The target is a ferredoxin from the DPANN group.

Target sequence: MAKYRIEFERDKCIGARSCNEECPDNWEMKDDGKSDCSTKDIEEDQLECNMNAAKACPVNAIHIKNTENGEKLI

Starting minibinder: SNPDKEKEKKLVVKQAKKIVNILRNAGYVEAVSFDPKFVAKTQLRIVKKVAAADGDDDDEDVKEAIKALKDLIKEL

The predicted pose of the binder on its target:
Amino acid sequence: MAKYRIEFERDKCIGARSCNEECPDNWEMKDDGKSDCSTKDIEEDQLECNMNAAKACPVNAIHIKNTENGEKLI
Amino acid sequence: SNPDKEKEKKLVVKQAKKIVNILRNAGYVEAVSFDPKFVAKTQLRIVKKVAAADGDDDDEDVKEAIKALKDLIKEL
Repeated sequence: MAKYRIEFERDKCIGARSCNEECPDNWEMKDDGKSDCSTKDIEEDQLECNMNAAKACPVNAIHIKNTENGEKLI
Repeated sequence: SNPDKEKEKKLVVKQAKKIVNILRNAGYVEAVSFDPKFVAKTQLRIVKKVAAADGDDDDEDVKEAIKALKDLIKEL
């Protein structure tokens, strides 16, 4: 079971490429100029780069929560 | 230089200038970022990467975007 869940407000994405820069293993630029993630269910070893992707987003479109207690990390 | 890399560079530079404007205006609208300094530093890295890939160190638009980002980072 994945420990963390990504919630992505893709309609807010402006195509900044920041999430791909910070976390290329999970974030890719798509043909419409916006990004998307390969998986929204991530584990502890994937947390840091996905947190950095969220921090680097100029429009706060990427959110991450702890699935065990519901805490919003970002 | 490669036309595909030039197109990507132009897009990245345009987005970087837009993001500088977003971050400078955050104090007059609801906050759009949790860490604007981190946002600006990430964009600076992206601009530098596309400029290096294109091989054109004298691109004036690239120089302007880099300066705007560096100035913003100092202010934040």

All structures and effects on binding described here are computed predictions, not measurements.

Replacing binder Asp35 with Gln and Val39 with Met is predicted to weaken binding. In the loop, Gln35 rests against target Lys55, which Asp35 only grazes, while Met39 in helix 2 keeps valine's contacts with target Ala56 and Pro58. These contacts do not explain the loss, although methionine may fit less well. The starting design remains the current lead.

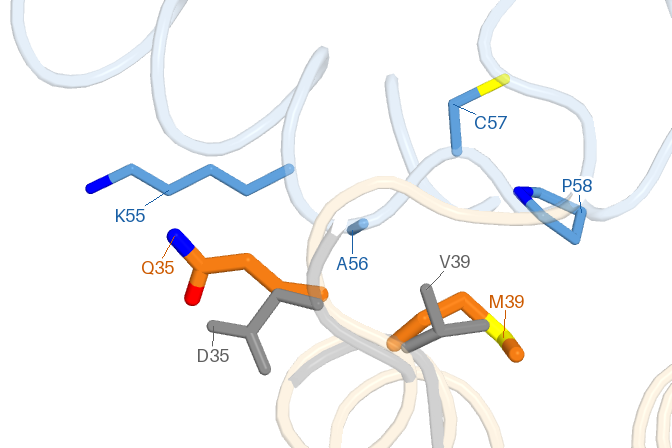
Asp35 to Gln and Val39 to Met near target Lys55, Ala56 and Pro58, with old side chains gray, new ones orange and target residues blue. The close-ups each come from a single predicted structure, whose polar contacts are dashed; the text counts only contacts that most of the models share.

For the Phe34 to Asp and Ile46 to Val variant, predicted binding stays about the same. Loop residue 34 gives up its packing and backbone hydrogen bond with target Asn60, while Val46 in helix 2 still reaches target Arg17 and Glu21. Both larger side chains seem dispensable, but neither replacement is kept.

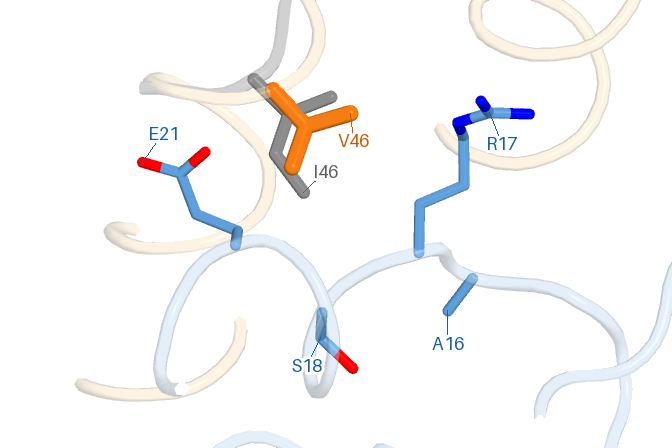
Ile46 to Val near target Arg17 and Glu21.

The computed verdict on Val12 to Gln with Gln43 to Trp is much weaker binding. Gln12 in helix 1 settles against target Arg17. In helix 2, Trp43 trades a hydrogen bond to the backbone of target Ala16 for one to Ser18, and lies against target Ala16 and Arg17. Binder Ile19 loses its contact with Ala16, suggesting that the bulky ring disturbs nearby packing.

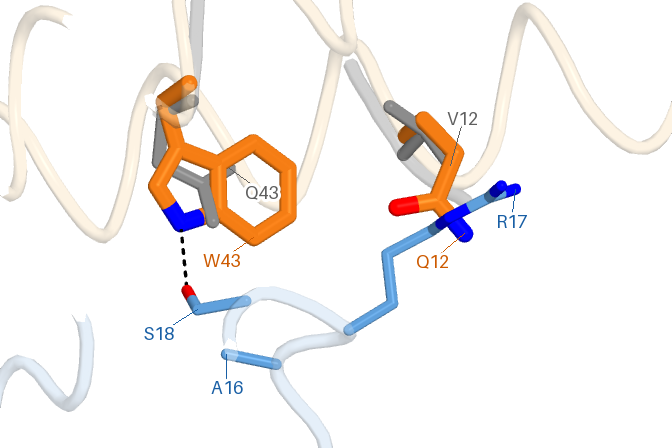
Val12 to Gln and Gln43 to Trp near target Ala16, Arg17 and Ser18.

Under the Glu8 to Asp and Arg45 to Met variant, interaction is expected to be strongly disfavoured. Asp8 in helix 1 preserves the salt bridge to target Arg17. Met45 in helix 2 still touches target Glu21 but cannot form arginine's salt bridges to Glu21 and Glu22, making the missing positive charge the likelier cause.

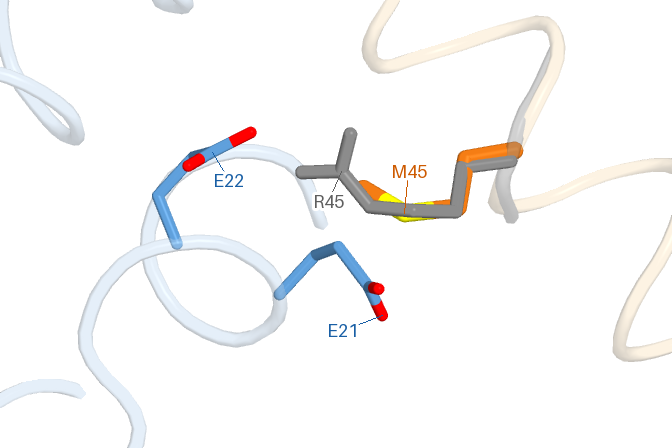
Arg45 to Met beside target Glu21 and Glu22.

When introduced together, Val39 to Phe and Arg45 to Asp severely impair predicted binding. No reliable bound arrangement emerges. An aspartate facing target Glu21 and Glu22 would plausibly be repelled, and phenylalanine may be too large for valine's place against target Ala56 and Pro58.

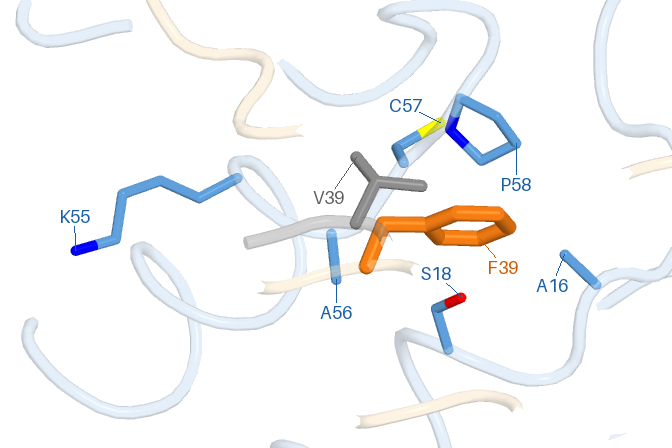
Val39 to Phe near target Ala56 and Pro58.

With Val12 to Glu and Lys49 to His, modelled binding deteriorates sharply relative to the current lead. The binder cannot be placed with confidence, so its new contacts are unknown. The shorter, mostly neutral histidine probably forfeits the salt bridge from Lys49 in helix 2 to target Glu21, though a new charge at position 12, near target Arg17, could also matter.

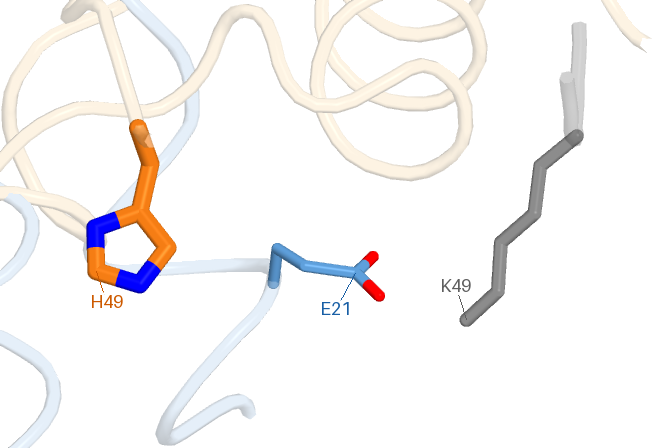
Lys49 to His beside target Glu21, with the variant laid onto the earlier design's pose.

Glu8 to Lys with Ile46 to Ala greatly weakens predicted binding. Lys8 puts a positive charge beside target Arg17 in place of a salt bridge, and Ala46 reaches target Glu21 but no longer Arg17. Binder Gln15 also loses its hydrogen bond to the backbone of target Ile14. Repulsion and poorer packing around the arginine may both contribute.

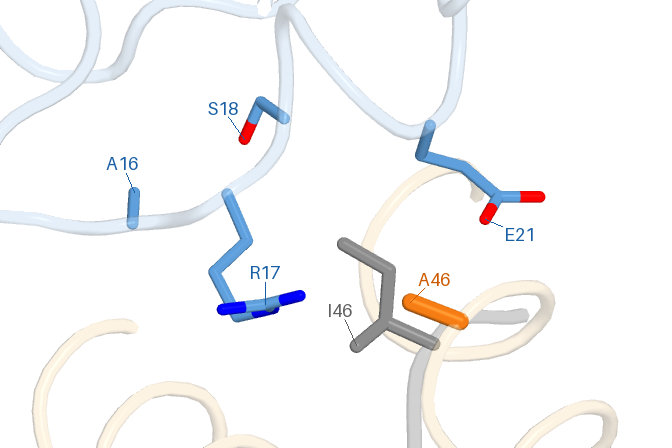
Ile46 to Ala near target Arg17 and Glu21.

For the Phe34 to Asp and Gln43 to Met variant, binding is expected to deteriorate greatly, and the complex is too uncertain to inspect. Because Asp34 is tolerated alongside Val46, suspicion falls on Met43, whose side chain cannot donate glutamine's hydrogen bond to the backbone of target Ala16.

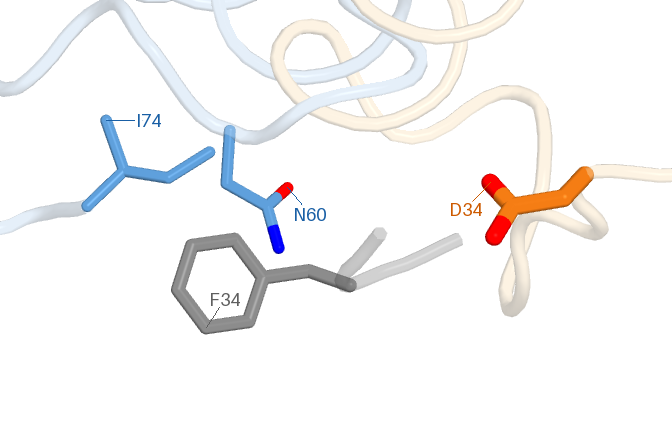
Phe34 to Asp near target Asn60 and Ile74, with the variant laid onto the earlier design's pose.

The computed verdict on Phe34 to Asp with Asp35 to His is improved binding. Asp34 largely lets go of target Asn60, but His35 lies against target Lys55, and binder Ser33 gains a backbone-to-backbone hydrogen bond with target Pro58. Gln35 also contacts Lys55 in a weaker variant, so the gain may reflect a better fit of the whole loop. This variant becomes the current lead.

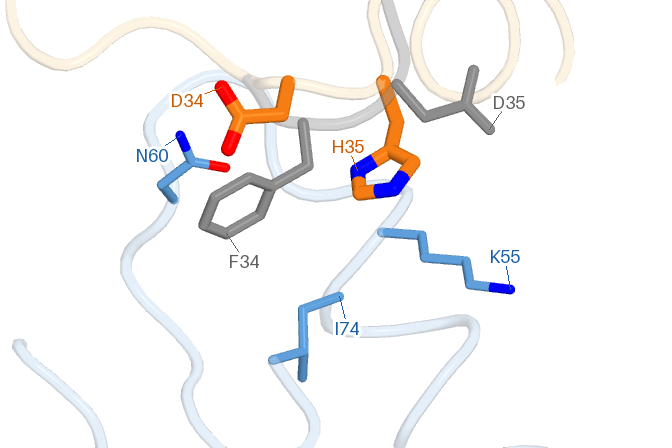
Phe34 to Asp and Asp35 to His near target Lys55, Asn60 and Ile74.

Under the Glu8 to Asp and Ser33 to Ile variant, interaction is predicted to be disfavoured. Asp8 again keeps the salt bridge to target Arg17, whereas Ile33 loses serine's packing and backbone hydrogen bond with target Pro58. The branched side chain may shift the loop, although a cost from the shorter acid cannot be excluded.

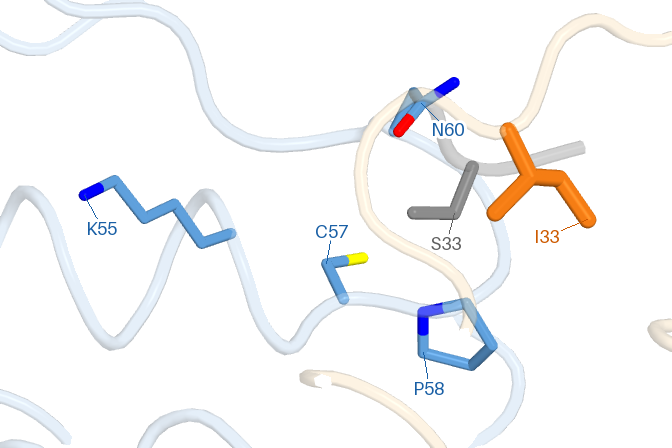
Ser33 to Ile near target Pro58 and Asn60.

When introduced into the current lead, Ile19 to Trp and Val39 to Asp greatly impair modelled binding, leaving no dependable structure of the complex. Ile19 in helix 1 ordinarily covers target Ala16 and Pro58, and Val39 covers target Ala56 and Pro58. This nonpolar patch probably accommodates a large ring or a buried charge poorly.

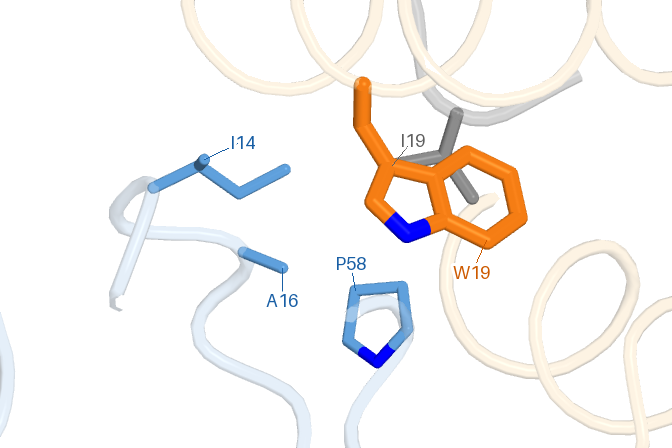
Ile19 to Trp near target Ile14, Ala16 and Pro58.

With Val39 to Met and Thr42 to Arg, predicted binding falls far below that of the current lead. Met39 retains the contacts of valine. Arg42 in helix 2 forms a salt bridge with target Glu22 but loses threonine's packing against target Ser18 and Glu21. Binder Phe38 also loses its packing against Glu22, as do binder Arg45 and Lys49 against Glu21. The longer side chains may keep the helix from seating closely.

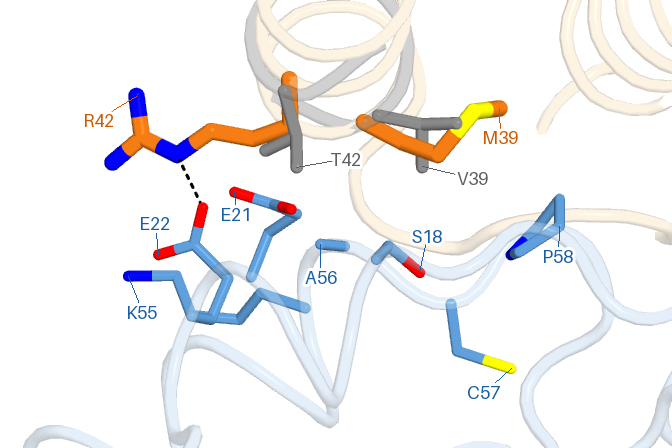
Val39 to Met and Thr42 to Arg near target Ser18, Glu21, Glu22, Ala56 and Pro58.

Ser33 to Ala with Ile46 to Val weakens predicted binding. Val46 maintains contact with target Arg17 and Glu21, but Ala33 loses the backbone hydrogen bond to target Pro58 and only brushes the surface. Since alanine and isoleucine both lose this bond, serine's hydroxyl may help shape the loop in a way that small size alone does not.

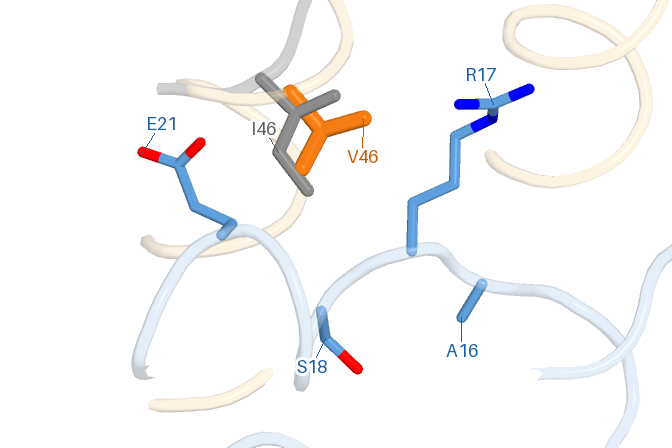
Ile46 to Val beside target Ala16, Arg17, Ser18 and Glu21.

For the Gln15 to Thr and Ala31 to Gly variant, binding is expected to improve. Thr15 in helix 1 loses glutamine's hydrogen bond to the backbone of target Ile14 and its packing against target Gly15, and binder Val12 no longer rests on target Arg17. Gly31 in the loop, like alanine, only skims target Pro58, Val59 and Asn60. The contacts do not explain the gain, and neither replacement can be credited alone. Both enter the current lead.

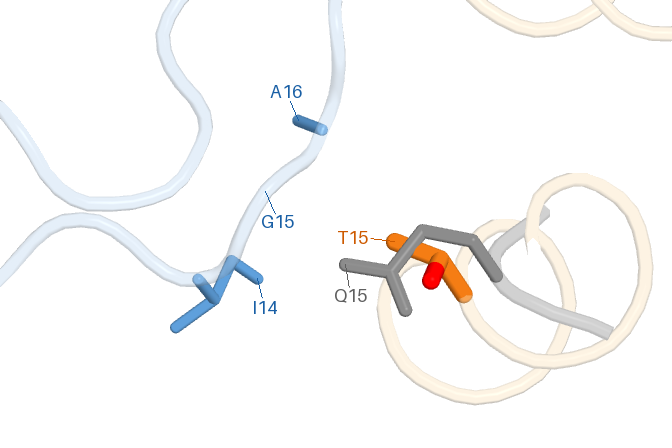
Gln15 to Thr near target Ile14, Gly15 and Ala16.

The computed verdict on Gly27 to Ser with Val39 to Thr is roughly steady binding. Position 27 in helix 1 makes no lasting target contact with either residue. Thr39, close to valine in shape, stays against target Ala56 and Pro58, and both it and binder Ser33 gain hydrogen bonds to the backbone of target Lys55. These may only repay the cost of burying a hydroxyl. The current lead is retained.

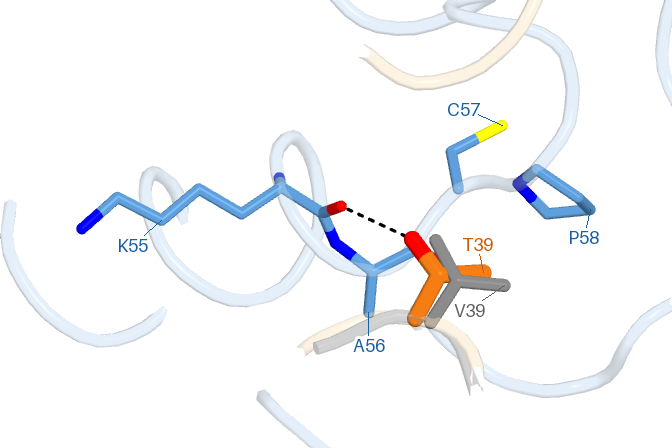
Val39 to Thr near target Lys55, Ala56 and Pro58.

Under the Ile22 to Met and Ile46 to Val variant, interaction is predicted to be essentially unaffected. Met22 in helix 1 remains peripheral, adding target Val59 to glancing contacts with Ile14 and Pro58. Val46 again preserves the packing against target Arg17 and Glu21. Neither replacement is carried forward.

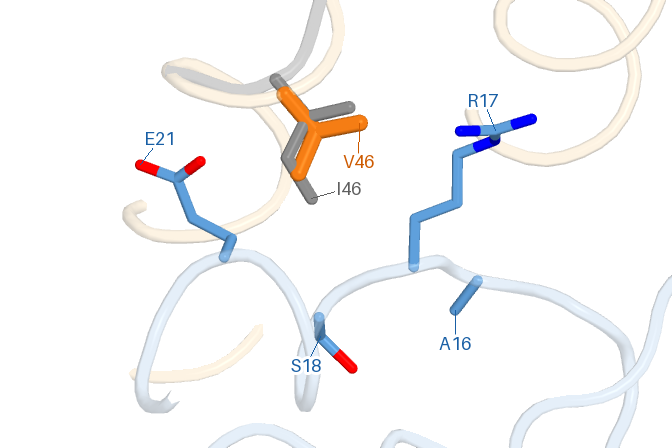
Ile46 to Val alongside target Arg17 and Glu21.

When introduced together, Ser33 to Arg and Lys49 to Val impair predicted binding. Neither new side chain holds a stable contact. The loop loses the backbone hydrogen bonds from binder Ser33 to target Pro58 and from binder Val32 to target Asn60, while helix 2 loses a salt bridge to target Glu21. Either region could account for the decline.

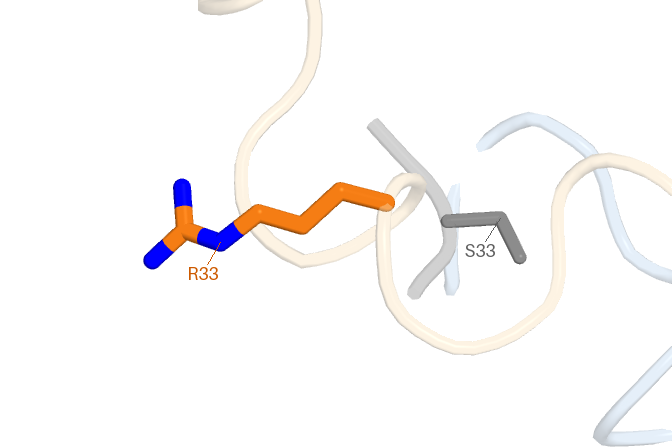
Ser33 to Arg, with the old binder laid onto the new pose and no target residue close enough to draw.

The best design overall carries Gln15 to Thr, Ala31 to Gly, Phe34 to Asp and Asp35 to His. Its predicted binding is far better than that of the starting design, and its interface is modelled with confidence.

Final sequence: SNPDKEKEKKLVVKTAKKIVNILRNAGYVEGVSDHPKFVAKTQLRIVKKVAAADGDDDDEDVKEAIKALKDLIKEL

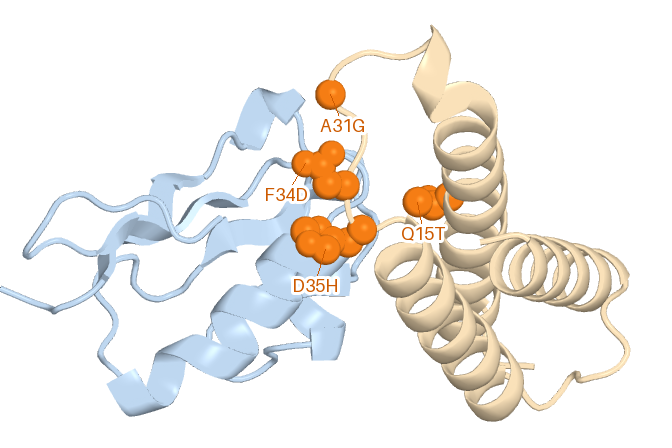
The final complex, with the target pale blue, the binder pale orange and side chains that differ from the start as orange spheres.

The predictions favour a binder that complements the target's charges: an acid at position 8 for target Arg17, and Arg45 and Lys49 for the acidic patch at target Glu21 and Glu22. They also favour compact packing. Binder Ile19 and Val39 cover the nonpolar surface around target Pro58, Phe38 spans target Glu22, Asn52, Lys55 and Ala56, and Ile46 meets target Arg17 and Glu21. Threonine appears acceptable at 39, as does valine at 46. Binder Thr42 and Gln43 supply hydrogen bonds to target Glu22 and the Ala16 backbone, respectively.

In the binder's loop, the favoured combination is Ser33, Asp34 and His35, with backbone hydrogen bonds from Val32 and Ser33 to target Asn60 and Pro58. Thr15 and Gly31 are favoured as a pair, for unclear reasons. Although paired replacements leave individual effects uncertain, the predictions argue against removing or reversing the charges at 8, 45 and 49, adding bulk at 19, 39, 42 or 43, placing a charge at 39, and replacing Ser33 or Gln43.